# Fitting a minibinder to a KTSC domain-containing protein

How can a helical protein cover a surface that mixes oily side chains with charged groups and exposed backbone? Burying hydrocarbon is generally favorable, but polar groups taken out of water need new partners. That was the problem posed by the strands and loops of our target, a KTSC domain-containing protein.

Target sequence: MATYRIVDMYRKSKAVKGIHYDSEDNPILAYRVDKRHSLLFGLIHYWDYGAYNLCPDYLFSSIDKAEEAILKVDKSKIITILYE

Starting minibinder, 94 residues: SLSEEEVRRAAHLEGLEAFLNSPNPRIRRAARRIRRNFYDVMRLDPDLAFQYKRELIHAFRILQQPFYSPEDQLDVLEDMADGLRIIRDRLRAQ

Backbone model:
Amino acid sequence: MATYRIVDMYRKSKAVKGIHYDSEDNPILAYRVDKRHSLLFGLIHYWDYGAYNLCPDYLFSSIDKAEEAILKVDKSKIITILYE
Amino acid sequence: SLSEEEVRRAAHLEGLEAFLNSPNPRIRRAARRIRRNFYDVMRLDPDLAFQYKRELIHAFRILQQPFYSPEDQLDVLEDMADGLRIIRDRLRAQ
Repeated sequence: MATYRIVDMYRKSKAVKGIHYDSEDNPILAYRVDKRHSLLFGLIHYWDYGAYNLCPDYLFSSIDKAEEAILKVDKSKIITILYE
Repeated sequence: SLSEEEVRRAAHLEGLEAFLNSPNPRIRRAARRIRRNFYDVMRLDPDLAFQYKRELIHAFRILQQPFYSPEDQLDVLEDMADGLRIIRDRLRAQ
């Protein structure tokens, strides 16, 4: 069961190498990192939307940047990421 | 063991009020189930209930994030109510 997910908020358009671009070739802030929380000794799970941004306005411009943000905070040997 | 008044005070879940007062009747019902089931767990095993209390309060704050739709809130709240029911039933069987 994945601990994180990277959500493509702009998925209706085609990403190039995990980056969405606007009409002026600027990267779009299109990726949200959510963290799965567990309750009641693992009976319940829910997503903390934008967990490492502290607010929904801090999106990432690339999948690579989103992954880097996870790795800065989570030092576990195994990190499982769901890509949506 | 705690008196009924002590249990009622200890079982108070900060942040649950937002869902108890929701315009969505299914969310209100799930919140009432959470309140009832957590009260029962607090009465049966206060030490265990206090371990859950902080986690539940934190989850209520997270569920109020702008990206959480009422449908997603309801799914989590129903799971909370069901999980608390399961724990309560296990404690009653001891």

The binder's fourth and fifth helices lay against the target's L39, L40, F41, L43, I44 and Y46, while the loop between them reached the target's R32, W47, D48 and Y49. Each candidate was made from the best design so far, the incumbent, and compared with it. Every structure and outcome here reflects a computed view of the interface, with no laboratory measurement behind it.

## 1. Positions 52, 62 and 84

We began with Y to K at position 52, I to M at position 62 and L to M at position 84. On the target, the tyrosine had touched L40 and F41, the isoleucine Y46 and D48, and the leucine L40. Predicted affinity fell. No reliable pose emerged, and the loss could not be assigned to any one change.

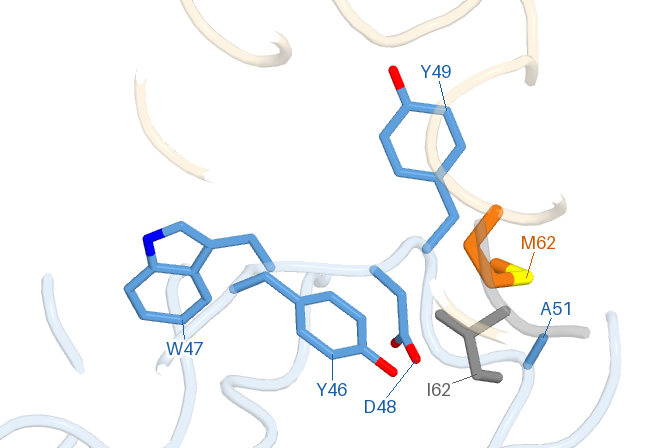
I to M at position 62, with the old side chain gray, the new one orange, and target residues including Y46 and D48 blue. Here and below, any dashes link polar atoms that lie close in one sampled model; only those that persist from model to model count as bonds in the text.

## 2. Position 79

Next came D to R at position 79, in the fifth helix, where the aspartate rested against the target's I44. Predicted binding was essentially unchanged, so the incumbent stayed. Arginine kept that contact and hydrogen-bonded to the backbone of target H45, but the binder's Q65 lost its hydrogen bonds. Gains and losses may have cancelled.

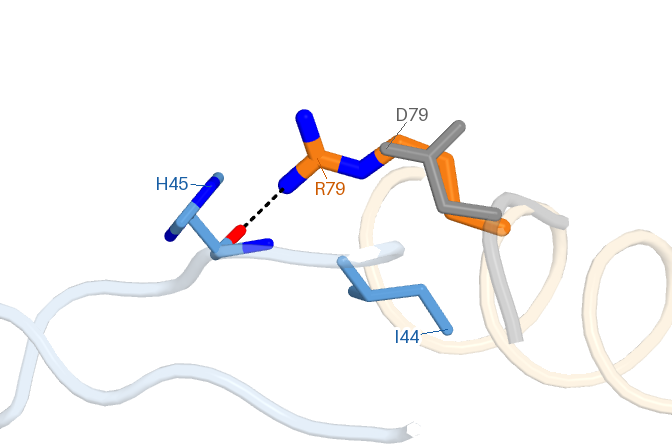
D to R at position 79, beside target I44 and H45.

## 3. Position 55

E to G at position 55 removed a fourth-helix side chain that touched the target's L39 and hydrogen-bonded to its backbone at L40. The candidate scored about level with the incumbent and was set aside. Glycine only grazed the target, while the binder's H58 gained contacts with target H37 and Y46, perhaps compensating.

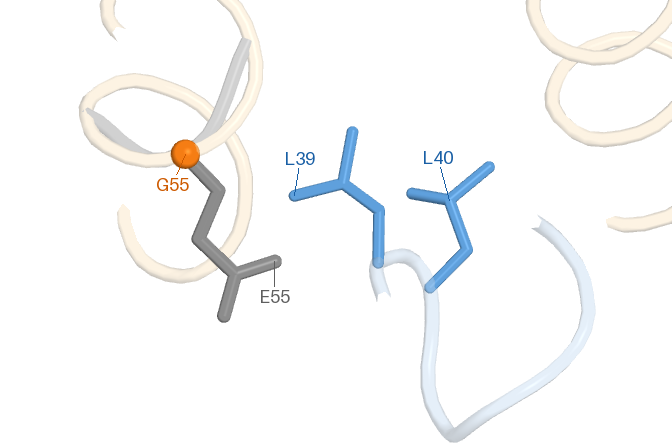
E to G at position 55, near target L39 and L40.

## 4. Positions 66, 67 and 80

This candidate combined P to Q at position 66, F to I at position 67 and M to K at position 80. In the loop, the proline had no consistent partner and the phenylalanine met target R32 and Y49; the helical methionine lay against target L39 and I44. The modelled interaction got weaker, with no dependable placement. Putting a charge among hydrocarbons was one plausible cost, though it was not tested alone.

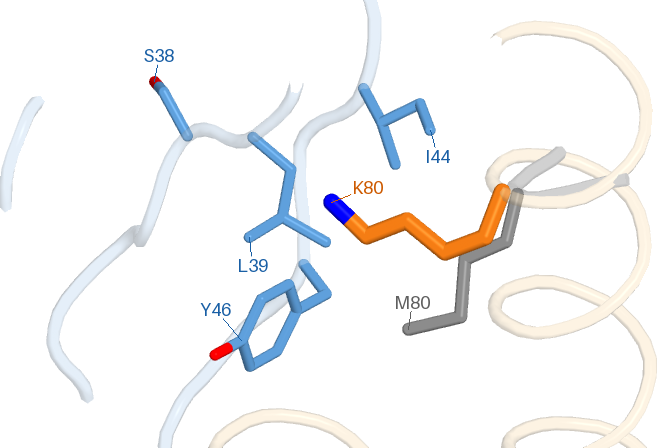
M to K at position 80, overlaid on the incumbent's pose near target L39 and I44.

## 5. Positions 59, 67 and 68

Here the changes were A to N at position 59, F to W at position 67 and Y to K at position 68. The alanine had faced target Y46, both aromatic rings had touched target Y49, and the tyrosine had hydrogen-bonded to the backbone of target W47. The candidate scored below the incumbent. Its pose was uncertain, leaving crowding and a lost hydrogen bond as possible explanations.

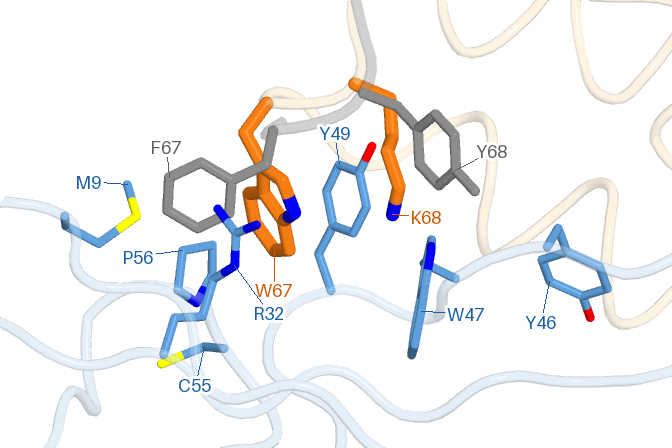
F to W at position 67 and Y to K at position 68, overlaid on the incumbent's pose near target R32, W47 and Y49.

## 6. Position 67

What about F to L at position 67 alone, replacing the ring that met target R32 and Y49? Predicted affinity held about steady, and the incumbent remained. Leucine touched target Y49 and Y58, suggesting that a nonaromatic hydrophobic side chain could also serve here.

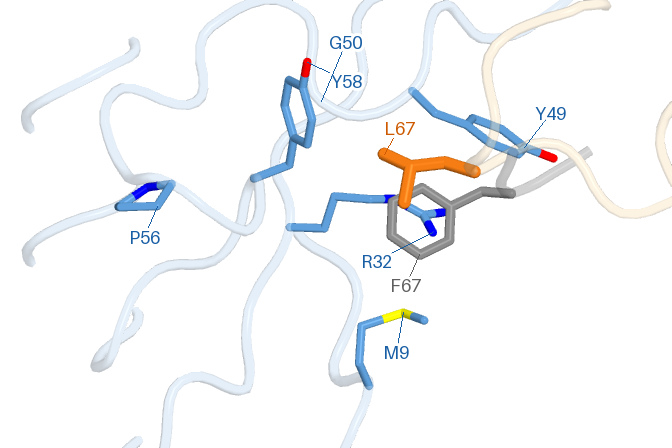
F to L at position 67, among target R32, Y49 and Y58.

## 7. Position 76

V to A at position 76 trimmed a fifth-helix side chain that sat against the target's Y46. Predicted binding was reduced, and the binder could not be placed reliably. Valine's branches probably filled space beside the aromatic ring that alanine could not reach.

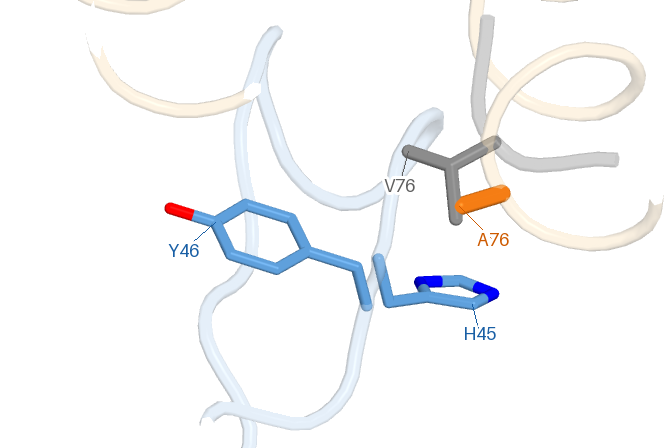
V to A at position 76, beside target H45 and Y46.

## 8. Positions 55, 59 and 67

We then saw E to M at position 55, A to G at position 59 and F to V at position 67. Their target partners had been L39 and L40 for glutamate, Y46 for alanine, and R32 and Y49 for phenylalanine. This combination was inferior by the score and gave no trustworthy pose. Glycine may have loosened the helix, or the smaller side chains may have left gaps.

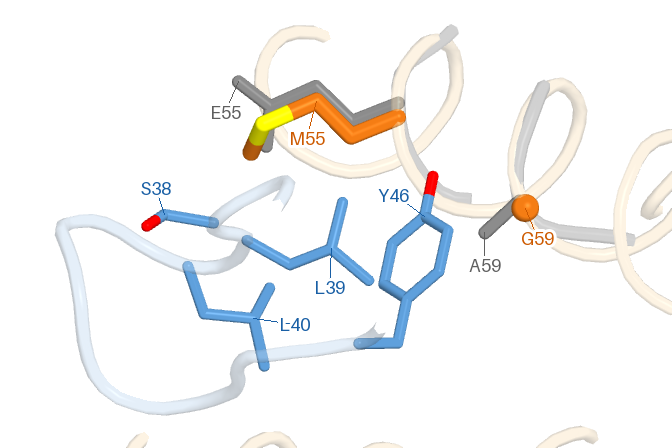
E to M at position 55 and A to G at position 59, overlaid on the incumbent's pose near target L39, L40 and Y46.

## 9. Position 65

Q to L at position 65 replaced a loop residue that hydrogen-bonded to the target's D48 and to its backbone at Y49. Predicted affinity fell, and the arrangement of the complex became uncertain. Leucine's side chain cannot form either bond, so it likely left polar target groups without a partner.

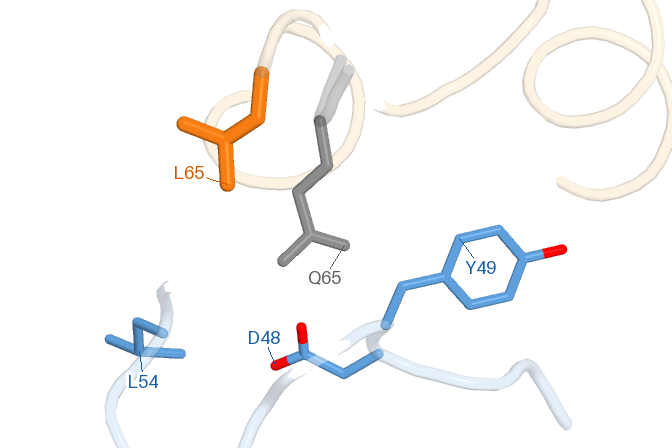
Q to L at position 65, near target D48 and Y49.

## 10. Positions 52, 55, 62 and 84

Four helical changes came together: Y to T at position 52, E to M at position 55, I to P at position 62 and L to F at position 84. The isoleucine had touched target Y46 and D48, and the others the patch around target L40. The modelled interaction weakened, without a clear pose. Proline could have distorted the fourth helix, but its effect was not isolated.

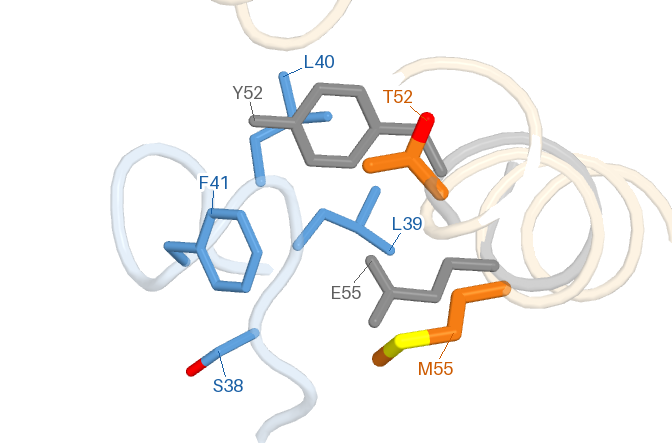
E to M at position 55 and Y to T at position 52, overlaid on the incumbent's pose near target L39, L40 and F41.

## 11. Position 65

Q to N at position 65 shortened the amide side chain that reached target D48 and Y49. Predicted binding was about the same, and the change was not kept. Asparagine lost the bond to D48 but preserved the one to the Y49 backbone, which hinted that the backbone bond mattered more.

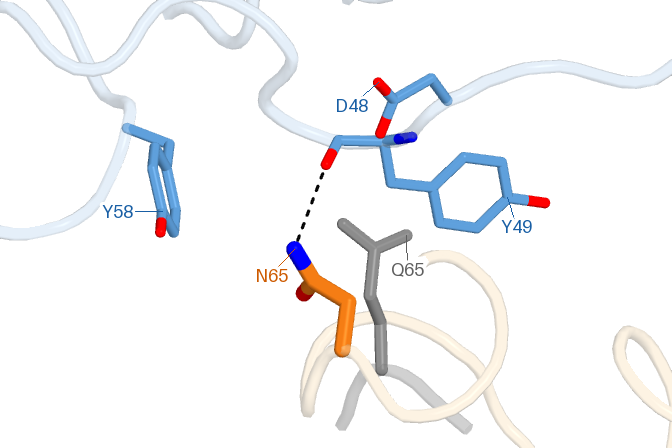
Q to N at position 65, near target D48, Y49 and Y58.

## 12. Positions 55, 67 and 87

This candidate carried E to T at position 55, F to M at position 67 and I to L at position 87. On the target, glutamate had met L39 and L40, phenylalanine R32 and Y49, and isoleucine L40 and L43. It scored below the incumbent. With no reliable pose, there were no contacts to explain why.

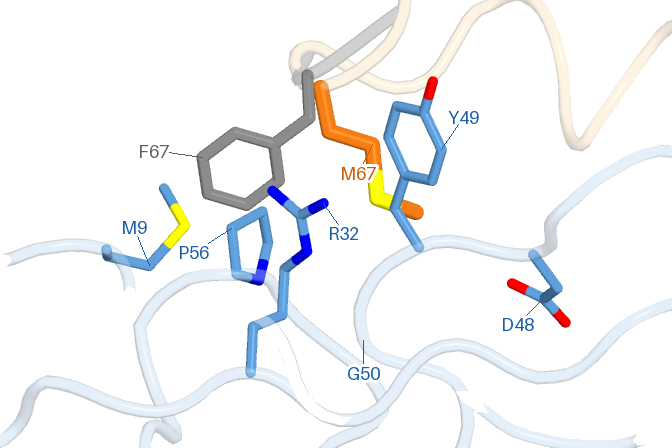
F to M at position 67, overlaid on the incumbent's pose near target R32 and Y49.

## 13. Position 52

Y to Q at position 52 exchanged a fourth-helix ring, lying against target L40 and F41, for a flexible amide. Predicted affinity rose, and this candidate became the incumbent. Glutamine still touched both residues and added a hydrogen bond to the L40 backbone, while the binder's I87 gained contact with target F41. The amide may have suited a target loop whose oily side chains flanked an accessible backbone.

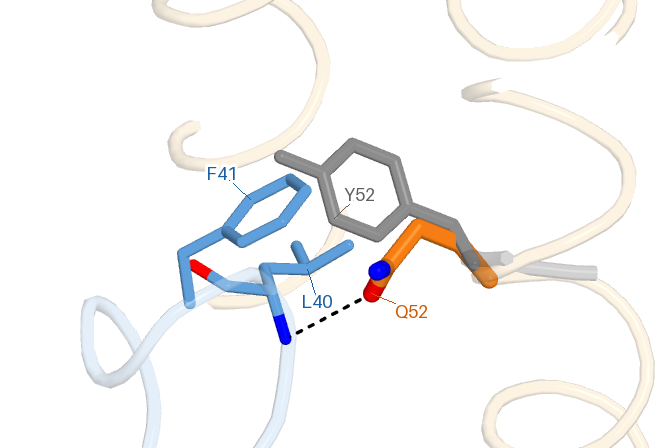
Y to Q at position 52, beside target L40 and F41.

## 14. Positions 51, 62 and 65

Next were Q to E at position 51, I to H at position 62 and Q to S at position 65. The binder's Q51 had skimmed target F41, its I62 had touched target Y46 and D48, and its Q65 had bonded to target D48 and Y49. Predicted binding was improved, and all three changes were carried forward.

Glutamate remained peripheral, and serine kept the bond to the Y49 backbone. Histidine nestled among target H37, Y46 and D48, hydrogen-bonding to Y46, and the binder's F67 gained contact with target G50 and L59. A polar ring plausibly suited that partly polar pocket, although the credit belonged to the set.

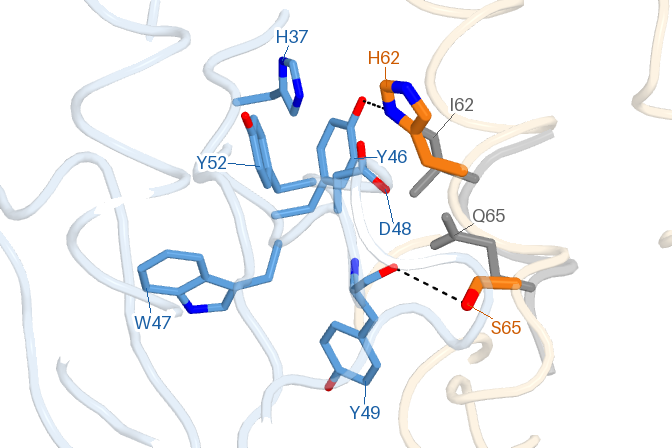
I to H at position 62 and Q to S at position 65, near target H37, Y46, D48 and Y49.

## 15. Position 68

Y to W at position 68 enlarged the loop residue that leaned on target Y49 and hydrogen-bonded to the backbone of target W47. The modelled interaction got much weaker. Tryptophan still touched Y49, but the hydrogen bond was gone. Aromatic bulk apparently could not substitute for a well-placed hydroxyl.

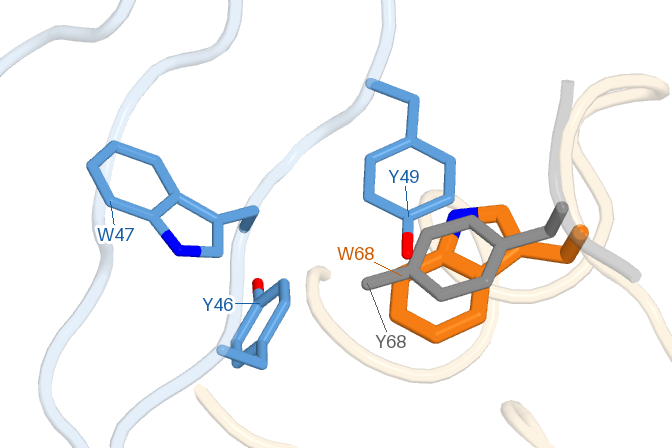
Y to W at position 68, near target Y46, W47 and Y49.

## 16. Positions 67, 68 and 83

Here Y to W at position 68 was joined by F to D at position 67 and G to L at position 83. The tyrosine had the same partners as before; the phenylalanine by now touched target M9, R32, Y49, G50, Y58 and L59; and the glycine brushed target L40, L43 and I44. Predicted affinity fell sharply, and no dependable pose remained. Tryptophan alone had been costly, so the effects of the other changes were unclear.

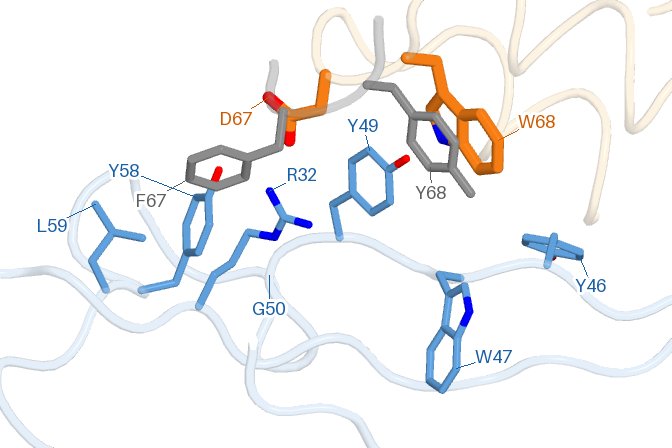
F to D at position 67 and Y to W at position 68, among target R32, W47, Y49 and Y58.

## 17. Positions 26, 55, 58 and 79

This candidate brought R to E at position 26, E to P at position 55, H to Q at position 58 and D to L at position 79. The arginine, in the third helix, had no regular target contact. Glutamate touched target L39, histidine grazed target Y46, and aspartate met target I44. The result was superior by the score and became the incumbent.

Leucine lay against I44, while the other new residues made little or no contact. The binder's H62 gained a hydrogen bond to target D48, and its Q52 lost the one to target L40. Matching hydrocarbon with hydrocarbon may have helped, but leucine was never tested alone.

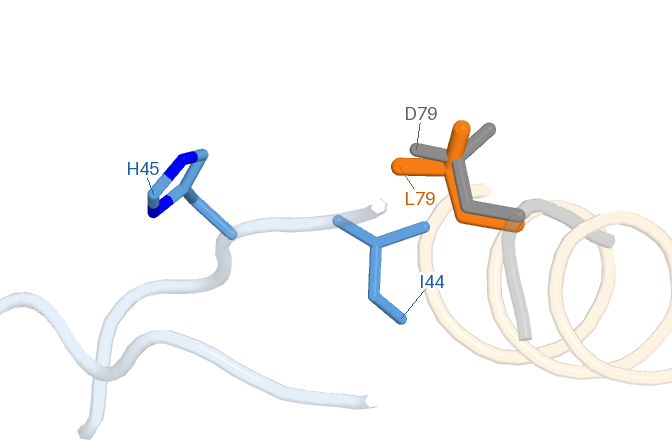
D to L at position 79, beside target I44 and H45.

## 18. Positions 43, 50 and 86

The changes here were R to Q at position 43, F to E at position 50 and I to E at position 86. Of these helical residues, only the isoleucine had a steady partner, the target's L43. Predicted binding was essentially unchanged, and the incumbent stayed. The binder's E86 still touched that leucine, perhaps through its methylene groups, and the other two still made no lasting contact.

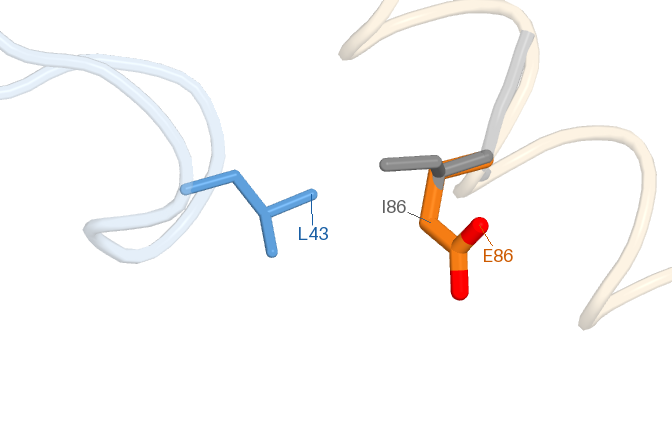
I to E at position 86, beside target L43.

## What this target wants from a binder

The best design was candidate 17, which also carried the changes from candidates 13 and 14. It scored far above the start, with a confidently predicted interface.

Final sequence: SLSEEEVRRAAHLEGLEAFLNSPNPEIRRAARRIRRNFYDVMRLDPDLAFEQKRPLIQAFRHLQSPFYSPEDQLDVLELMADGLRIIRDRLRAQ

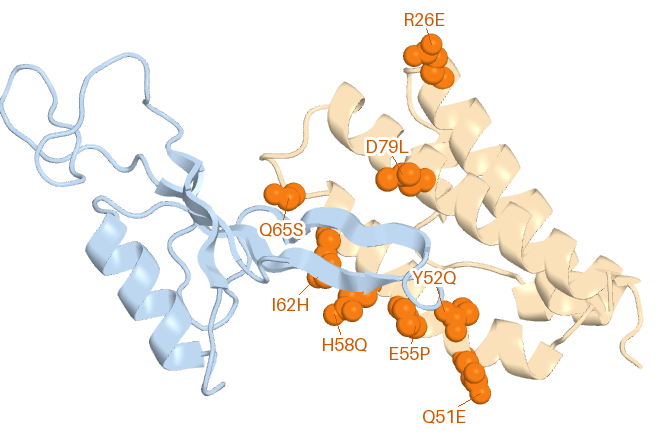
The final complex, with the target pale blue, the binder pale orange, and side chains that differ from the start as orange spheres.

The predictions favored hydrophobic cover for the target's oily stretch from L39 to I44, supplied by the binder's L48, L79, M80, L84, I86 and I87. Beside that patch, glutamine was preferred to tyrosine at position 52, although its backbone hydrogen bond did not persist. The target's Y46 was met by the binder's A59, V76 and H62, with the histidine hydrogen-bonding to both target Y46 and D48.

Around the binder's loop, the predictions favored partners for the target's backbone: tyrosine at position 68 for W47, and a polar side chain such as serine, asparagine or glutamine at position 65 for Y49. That target tyrosine also had a hydrogen bond from the binder's D72 and a hydrophobic neighbor at position 67, either phenylalanine or leucine.

The clearest things to avoid came from single changes, since leucine at position 65, alanine at position 76 and especially tryptophan at position 68 each lowered predicted affinity. Overall, the models favored a binder that covered the hydrophobic surface closely while keeping its hydrogen bonds to the target's backbone at W47 and Y49.